Designing a minibinder against M-zodatoxin-Lt8o

The binder covers a helical surface of M-zodatoxin-Lt8o, from the spider Lachesana tarabaevi, where aromatic and aliphatic side chains lie among positively charged ones. All structures and outcomes here are computed, and none has been checked by experiment.

Target sequence: GFFGNTWKKIKGKADKIMLKKAVKIMVKKEGISKEEAQAKVDAMSKKQIRLYLLKYYGKKLFKKRPKNCDQ

Starting binder, 83 residues: QSLIEDMAEIVKAILIFLIGERKIDYELLRVIAKIVKNASPKDRKKLLKALEDAVDISIKNGISKEIAEKLLNIIKEYAKENN

This is the structural model for those sequences.
Amino acid sequence: GFFGNTWKKIKGKADKIMLKKAVKIMVKKEGISKEEAQAKVDAMSKKQIRLYLLKYYGKKLFKKRPKNCDQ
Amino acid sequence: QSLIEDMAEIVKAILIFLIGERKIDYELLRVIAKIVKNASPKDRKKLLKALEDAVDISIKNGISKEIAEKLLNIIKEYAKENN
Repeated sequence: GFFGNTWKKIKGKADKIMLKKAVKIMVKKEGISKEEAQAKVDAMSKKQIRLYLLKYYGKKLFKKRPKNCDQ
Repeated sequence: QSLIEDMAEIVKAILIFLIGERKIDYELLRVIAKIVKNASPKDRKKLLKALEDAVDISIKNGISKEIAEKLLNIIKEYAKENN
């Protein structure tokens, strides 16, 4: 329906954002060309891409809770 | 720009996608929940807001309210605030 078409666009946009981030991260971390990274991402399942991104950002965001060190 | 804003976008996008697929992917939900659980209180608030936005968008677009709320509840249960 009318809301169904908007949903498809929202879902497609979300997917494209994740694909773009995955390619950029792979180029940066693995030091490969954009073309090679794109090919690798294109070969990955959507689940693999989602896990790749979650692990990358989770690792960078995971902070050990600052211990309240007196003194 | 910030890592927390990037992560918020990613978890929102993943939840939107899972709701649209009507898929209960426990591995992905568990990973998201772990991120929420281990985040600072400030970051956790941002992550939860992003996840709730994904549910709200889904409901506004006529996608199954039941699936959307179920997936969010699973994340919240795994990331339970109690200790």

Each round mutates the binder and compares it with the reference, the best design so far.

1. Problem: Loop residue D25 packs against target K47 and forms a salt bridge with it. Is D25A a predicted gain or loss for binding? Solution: Seemingly a large loss. The binder can no longer be placed with confidence, suggesting that the charge pair helps anchor it.

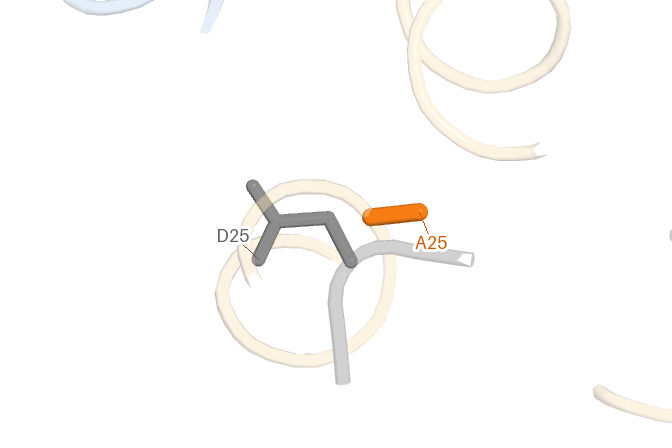
D25A, with the old binder overlaid on the new pose and no target residue in range; close-ups show old side chains gray, new ones orange and target residues blue. The close-ups each come from a single predicted structure, whose polar contacts are dashed; the text follows the consensus of the predictions, so the two can differ.

2. Problem: M7, in helix 1, rests on target Y57 and L61. Is M7A predicted to bind worse than the reference? Solution: No, better, and it becomes the reference. Alanine keeps only Y57. Binder I10 gains target M18, while binder D6 loses its hydrogen bond to target Y57. Less bulk may let the helix settle differently.

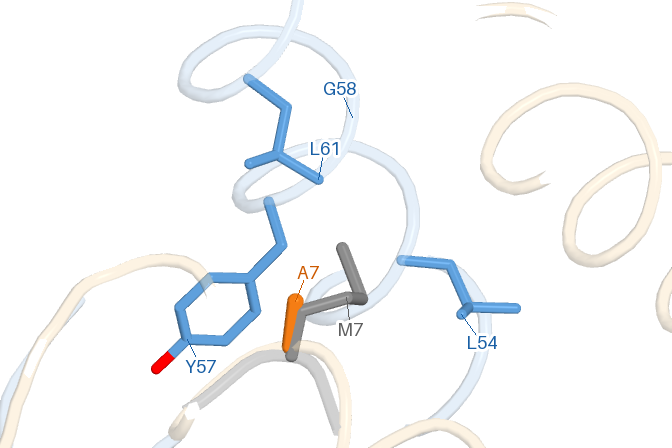
M7A beside target L54, Y57, G58 and L61.

3. Problem: G20, in helix 1, grazes target W7. What happens to modelled binding with G20W? Solution: It stays about level, so the reference stands. Tryptophan lies against target W7 and K11, but contacts lost elsewhere, with target M18 and I10, may offset that.

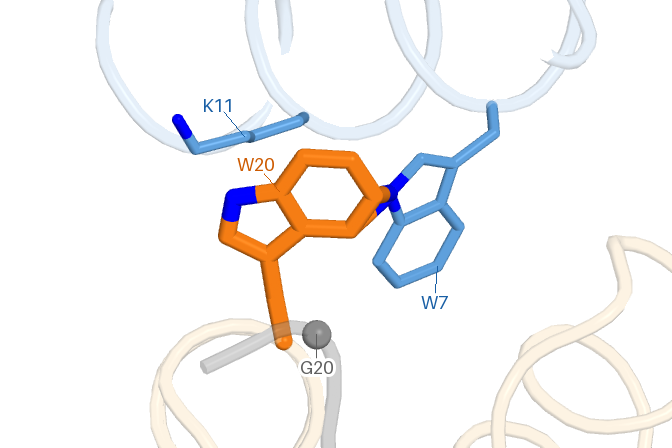
G20W beside target W7 and K11.

4. Problem: Loop residue D25 still pairs with target K47. What affinity change is expected from D25Q? Solution: A large decrease. No reliable binding arrangement emerges. Glutamine is polar but neutral, so polarity alone probably cannot replace aspartate's charge and shape.

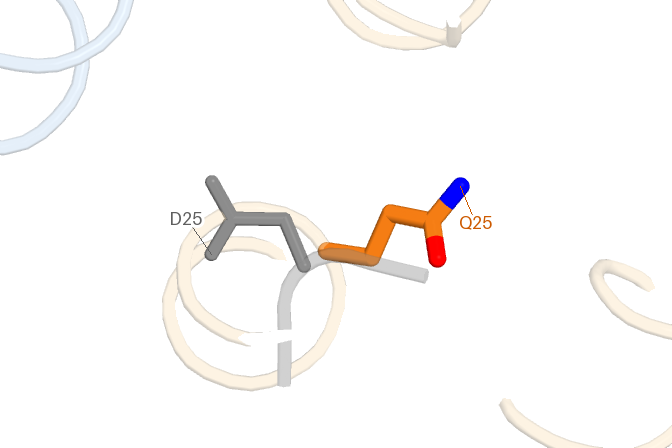
D25Q, with the old binder overlaid on the new pose and no target residue in range.

5. Problem: N38, in helix 2, touches target F62. Is predicted binding worse or better with N38K? Solution: Neither, and the mutation is dropped. Lysine also meets F62, so this contact apparently needs no amide. Binder F17 loses target K11, A14 and D15 without evident cost.

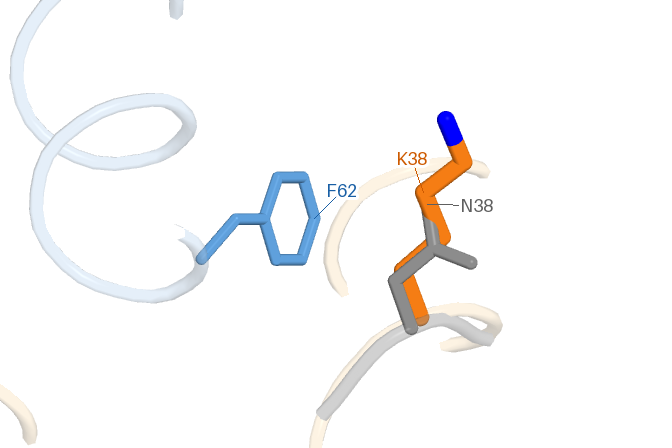
N38K beside target F62.

6. Problem: Binder K60, in helix 3, makes no lasting target contact. Is K60W a predicted gain or loss? Solution: Seemingly a slight loss. Tryptophan finds no steady partner either. Helix 1 contacts shift around target K11, without clearly explaining the result.

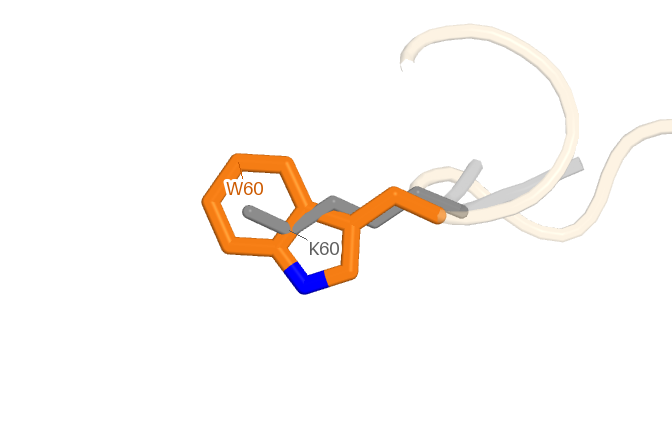
K60W, with no target residue near enough to draw.

7. Problem: N38 touches target F62, and loop residue I63 leans on target W7. Is N38R with I63Q predicted to bind worse? Solution: No, better, and both mutations enter the reference. Each new side chain keeps its predecessor's partner. The contacts do not explain the gain, and neither mutation can be credited alone.

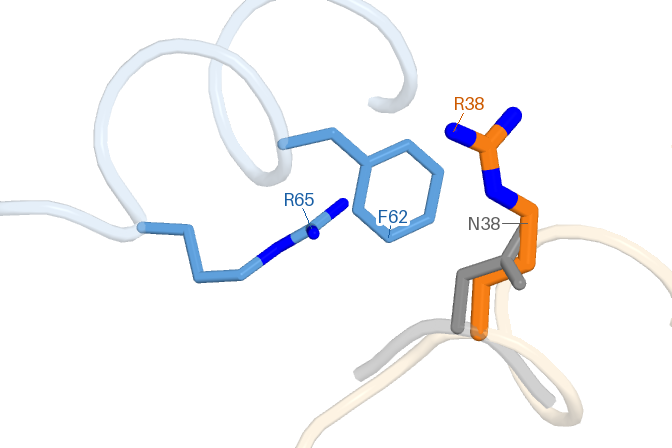
N38R beside target F62 and R65.

8. Problem: I14, in helix 1, sits against target R50 and L54. What happens to computed binding with I14V? Solution: It stays put, as does the reference. Valine holds both partners and adds target M18, suggesting that a smaller branched hydrophobic residue suffices.

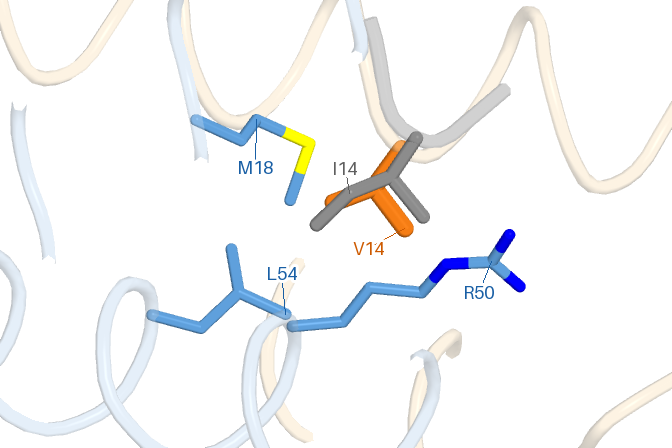
I14V beside target M18, R50 and L54.

9. Problem: K34, in helix 2, has no steady partner, while N61, in helix 3, contacts target W7 and I10. What affinity change is expected from K34I with N61K? Solution: A decrease. I34 only brushes target F62, and K61 adds target T6. Binder E9 loses its salt bridge to target K21, which may contribute, though neither mutation can be singled out.

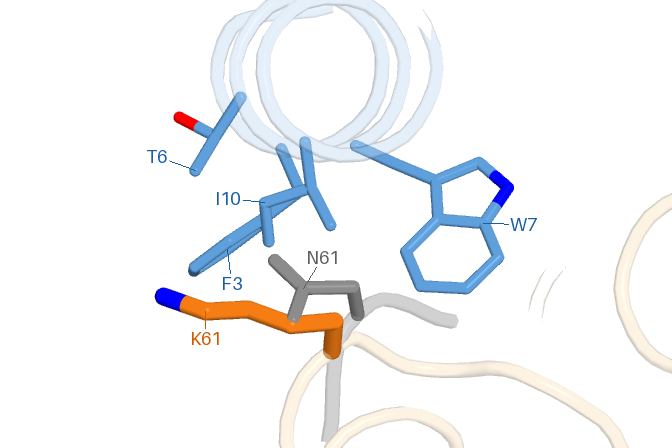
N61K beside target F3, T6, W7 and I10.

10. Problem: Loop residue Q63 lies against target W7. Is modelled binding worse or better with Q63M? Solution: Neither, so glutamine stays. Methionine keeps W7, whose broad ring seems to accept polar and nonpolar neighbours. Binder E9 again loses its bridge to target K21, so that loss need not be harmful.

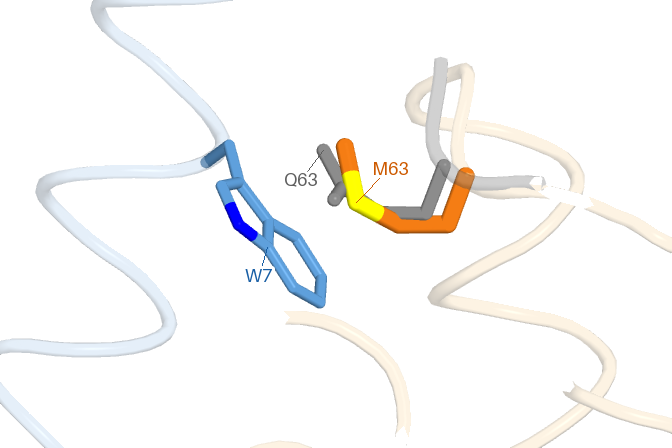
Q63M beside target W7.

11. Problem: N61, in helix 3, touches target W7 and I10. Is N61Q a predicted gain or loss? Solution: Seemingly a wash, and asparagine stays. The longer amide also reaches target T6, and binder R38 and A39 gain backbone hydrogen bonds with target R65. Repulsion between binder R38 and target K67 may cancel any benefit.

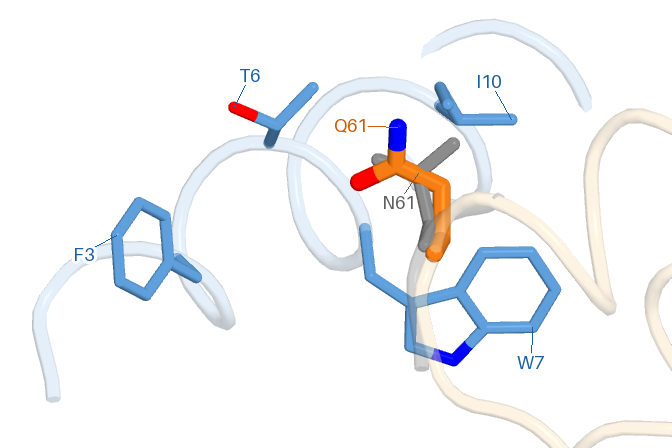
N61Q beside target F3, T6, W7 and I10.

12. Problem: D25 pairs with target K47, and L28, in helix 2, packs against target R50 and L51. Is D25I with L28T predicted to bind worse? Solution: Yes, worse. Isoleucine touches K47 but cannot form a salt bridge, while threonine merely skims the target. Lost charge and looser packing could both contribute.

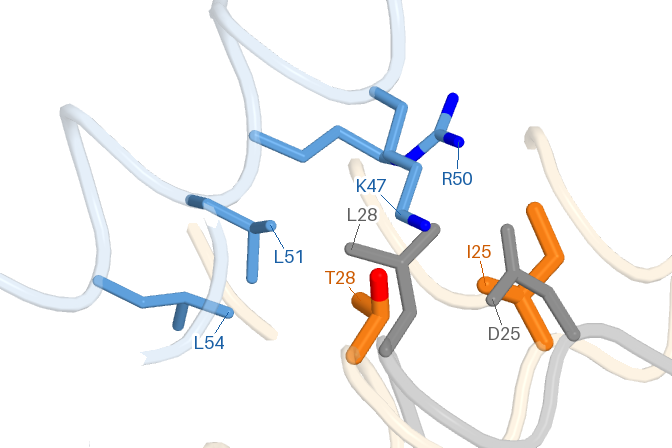
L28T and D25I beside target K47, R50, L51 and L54.

13. Problem: F17, in helix 1, contacts target K11, A14, D15, M18 and R50. What happens to predicted binding with F17L? Solution: It increases, making this the reference. Leucine keeps all those partners except M18, and binder I35 gains target F62. A smaller hydrophobic side chain may fit here more easily than a rigid ring.

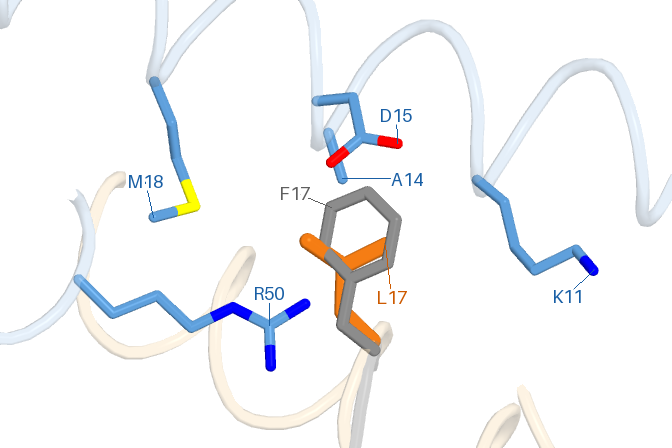
F17L beside target K11, A14, D15, M18 and R50.

14. Problem: R38, in helix 2, rests on target F62. What affinity change is expected from R38Y? Solution: None to speak of, and arginine stays. Tyrosine keeps the contact, but pairing aromatic rings apparently adds little here.

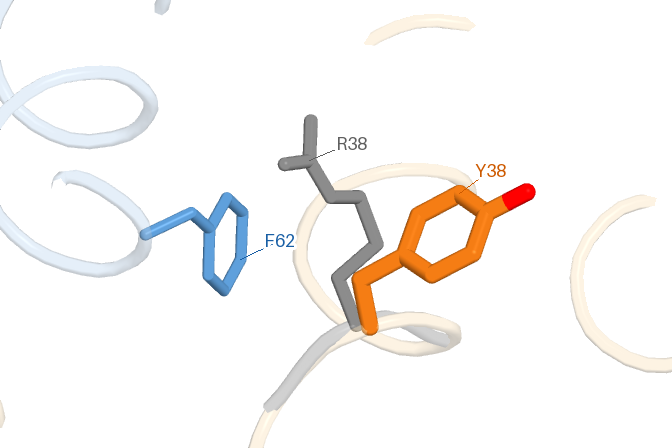
R38Y beside target F62.

15. Problem: R38 still meets target F62. Is computed binding worse or better with R38S? Solution: Neither, and the reference holds. Even serine touches F62, which gains binder K34 and loses binder I35. Size and charge seem to matter little at position 38.

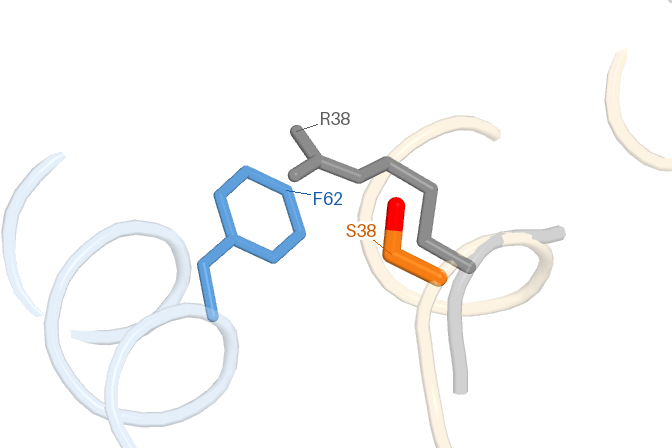
R38S beside target F62.

16. Problem: In helix 1, I4 grazes target L61 and A13 nestles against target A14 and M18. Is I4D with A13I a predicted gain or loss? Solution: Seemingly a large loss. Both positions keep their partners, but binder L3 loses target Y57 and L61, and binder D6 loses its bridge to target K21. Bulk at 13 or charge at 4 may displace the start of the helix.

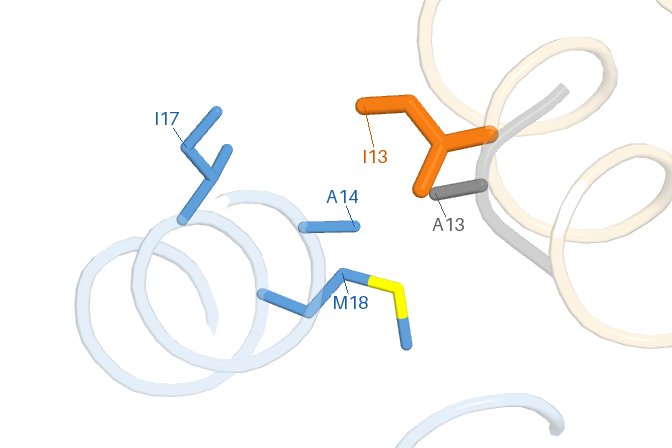
A13I beside target A14, I17 and M18.

17. Problem: Binder I10, in helix 1, sits among target M18, K21, L53 and Y57. Is I10W predicted to bind worse? Solution: Yes, far worse. Tryptophan adds target I17, but binder L3 loses target K60 and L61, and binder D6 loses its bridge to target K21. The large ring probably crowds the site and shifts the helix.

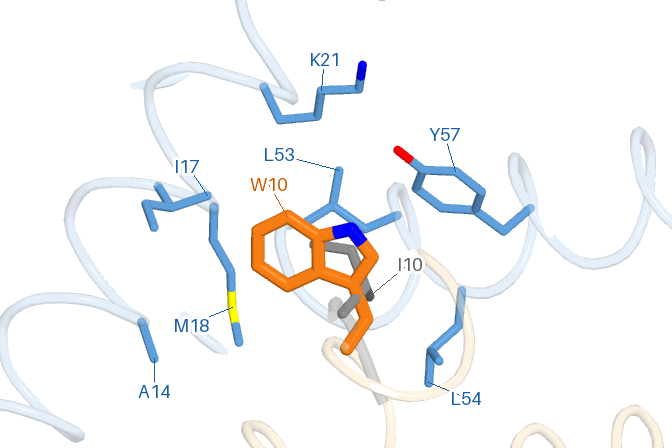
I10W beside target I17, M18, K21, L53 and Y57.

The best design comes from round 13 and carries M7A, F17L, N38R and I63Q. Its interface is modelled with confidence, and it is predicted to bind far better than the start.

Final sequence: QSLIEDAAEIVKAILILLIGERKIDYELLRVIAKIVKRASPKDRKKLLKALEDAVDISIKNGQSKEIAEKLLNIIKEYAKENN

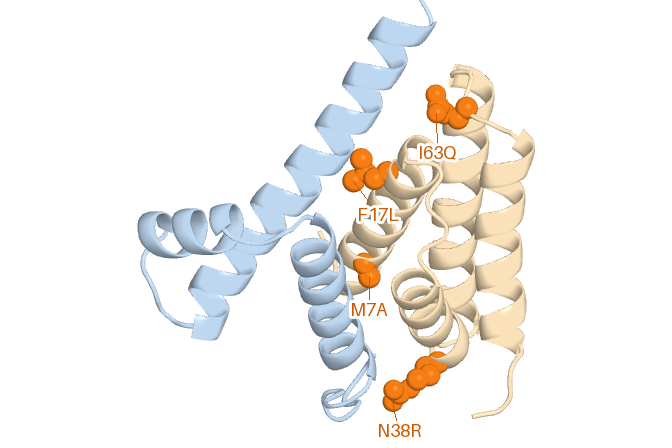
The final complex, with the target pale blue, the binder pale orange and side chains that differ from the start as orange spheres.

The predictions favor modestly sized hydrophobic side chains along binder helix 1: alanine at 7 against target Y57, isoleucine at 10 and alanine at 13 by target M18, isoleucine or valine at 14 by target L54, and leucine at 17 by target A14. They also favor aspartate at binder 25, facing target K47. Binder L28, V31, I32 and I35 extend the nonpolar face, while D6, E9, E21 and E27 pair with target K21, R50 and K47, though none of these binder residues is mutated alone.

Binder positions 38 and 63, facing target F62 and W7, tolerate varied chemistry. The predictions argue against neutral replacements at 25, tryptophan at 10, and aspartate at 4 combined with isoleucine at 13. A side chain that touches more of this target does not necessarily improve predicted binding.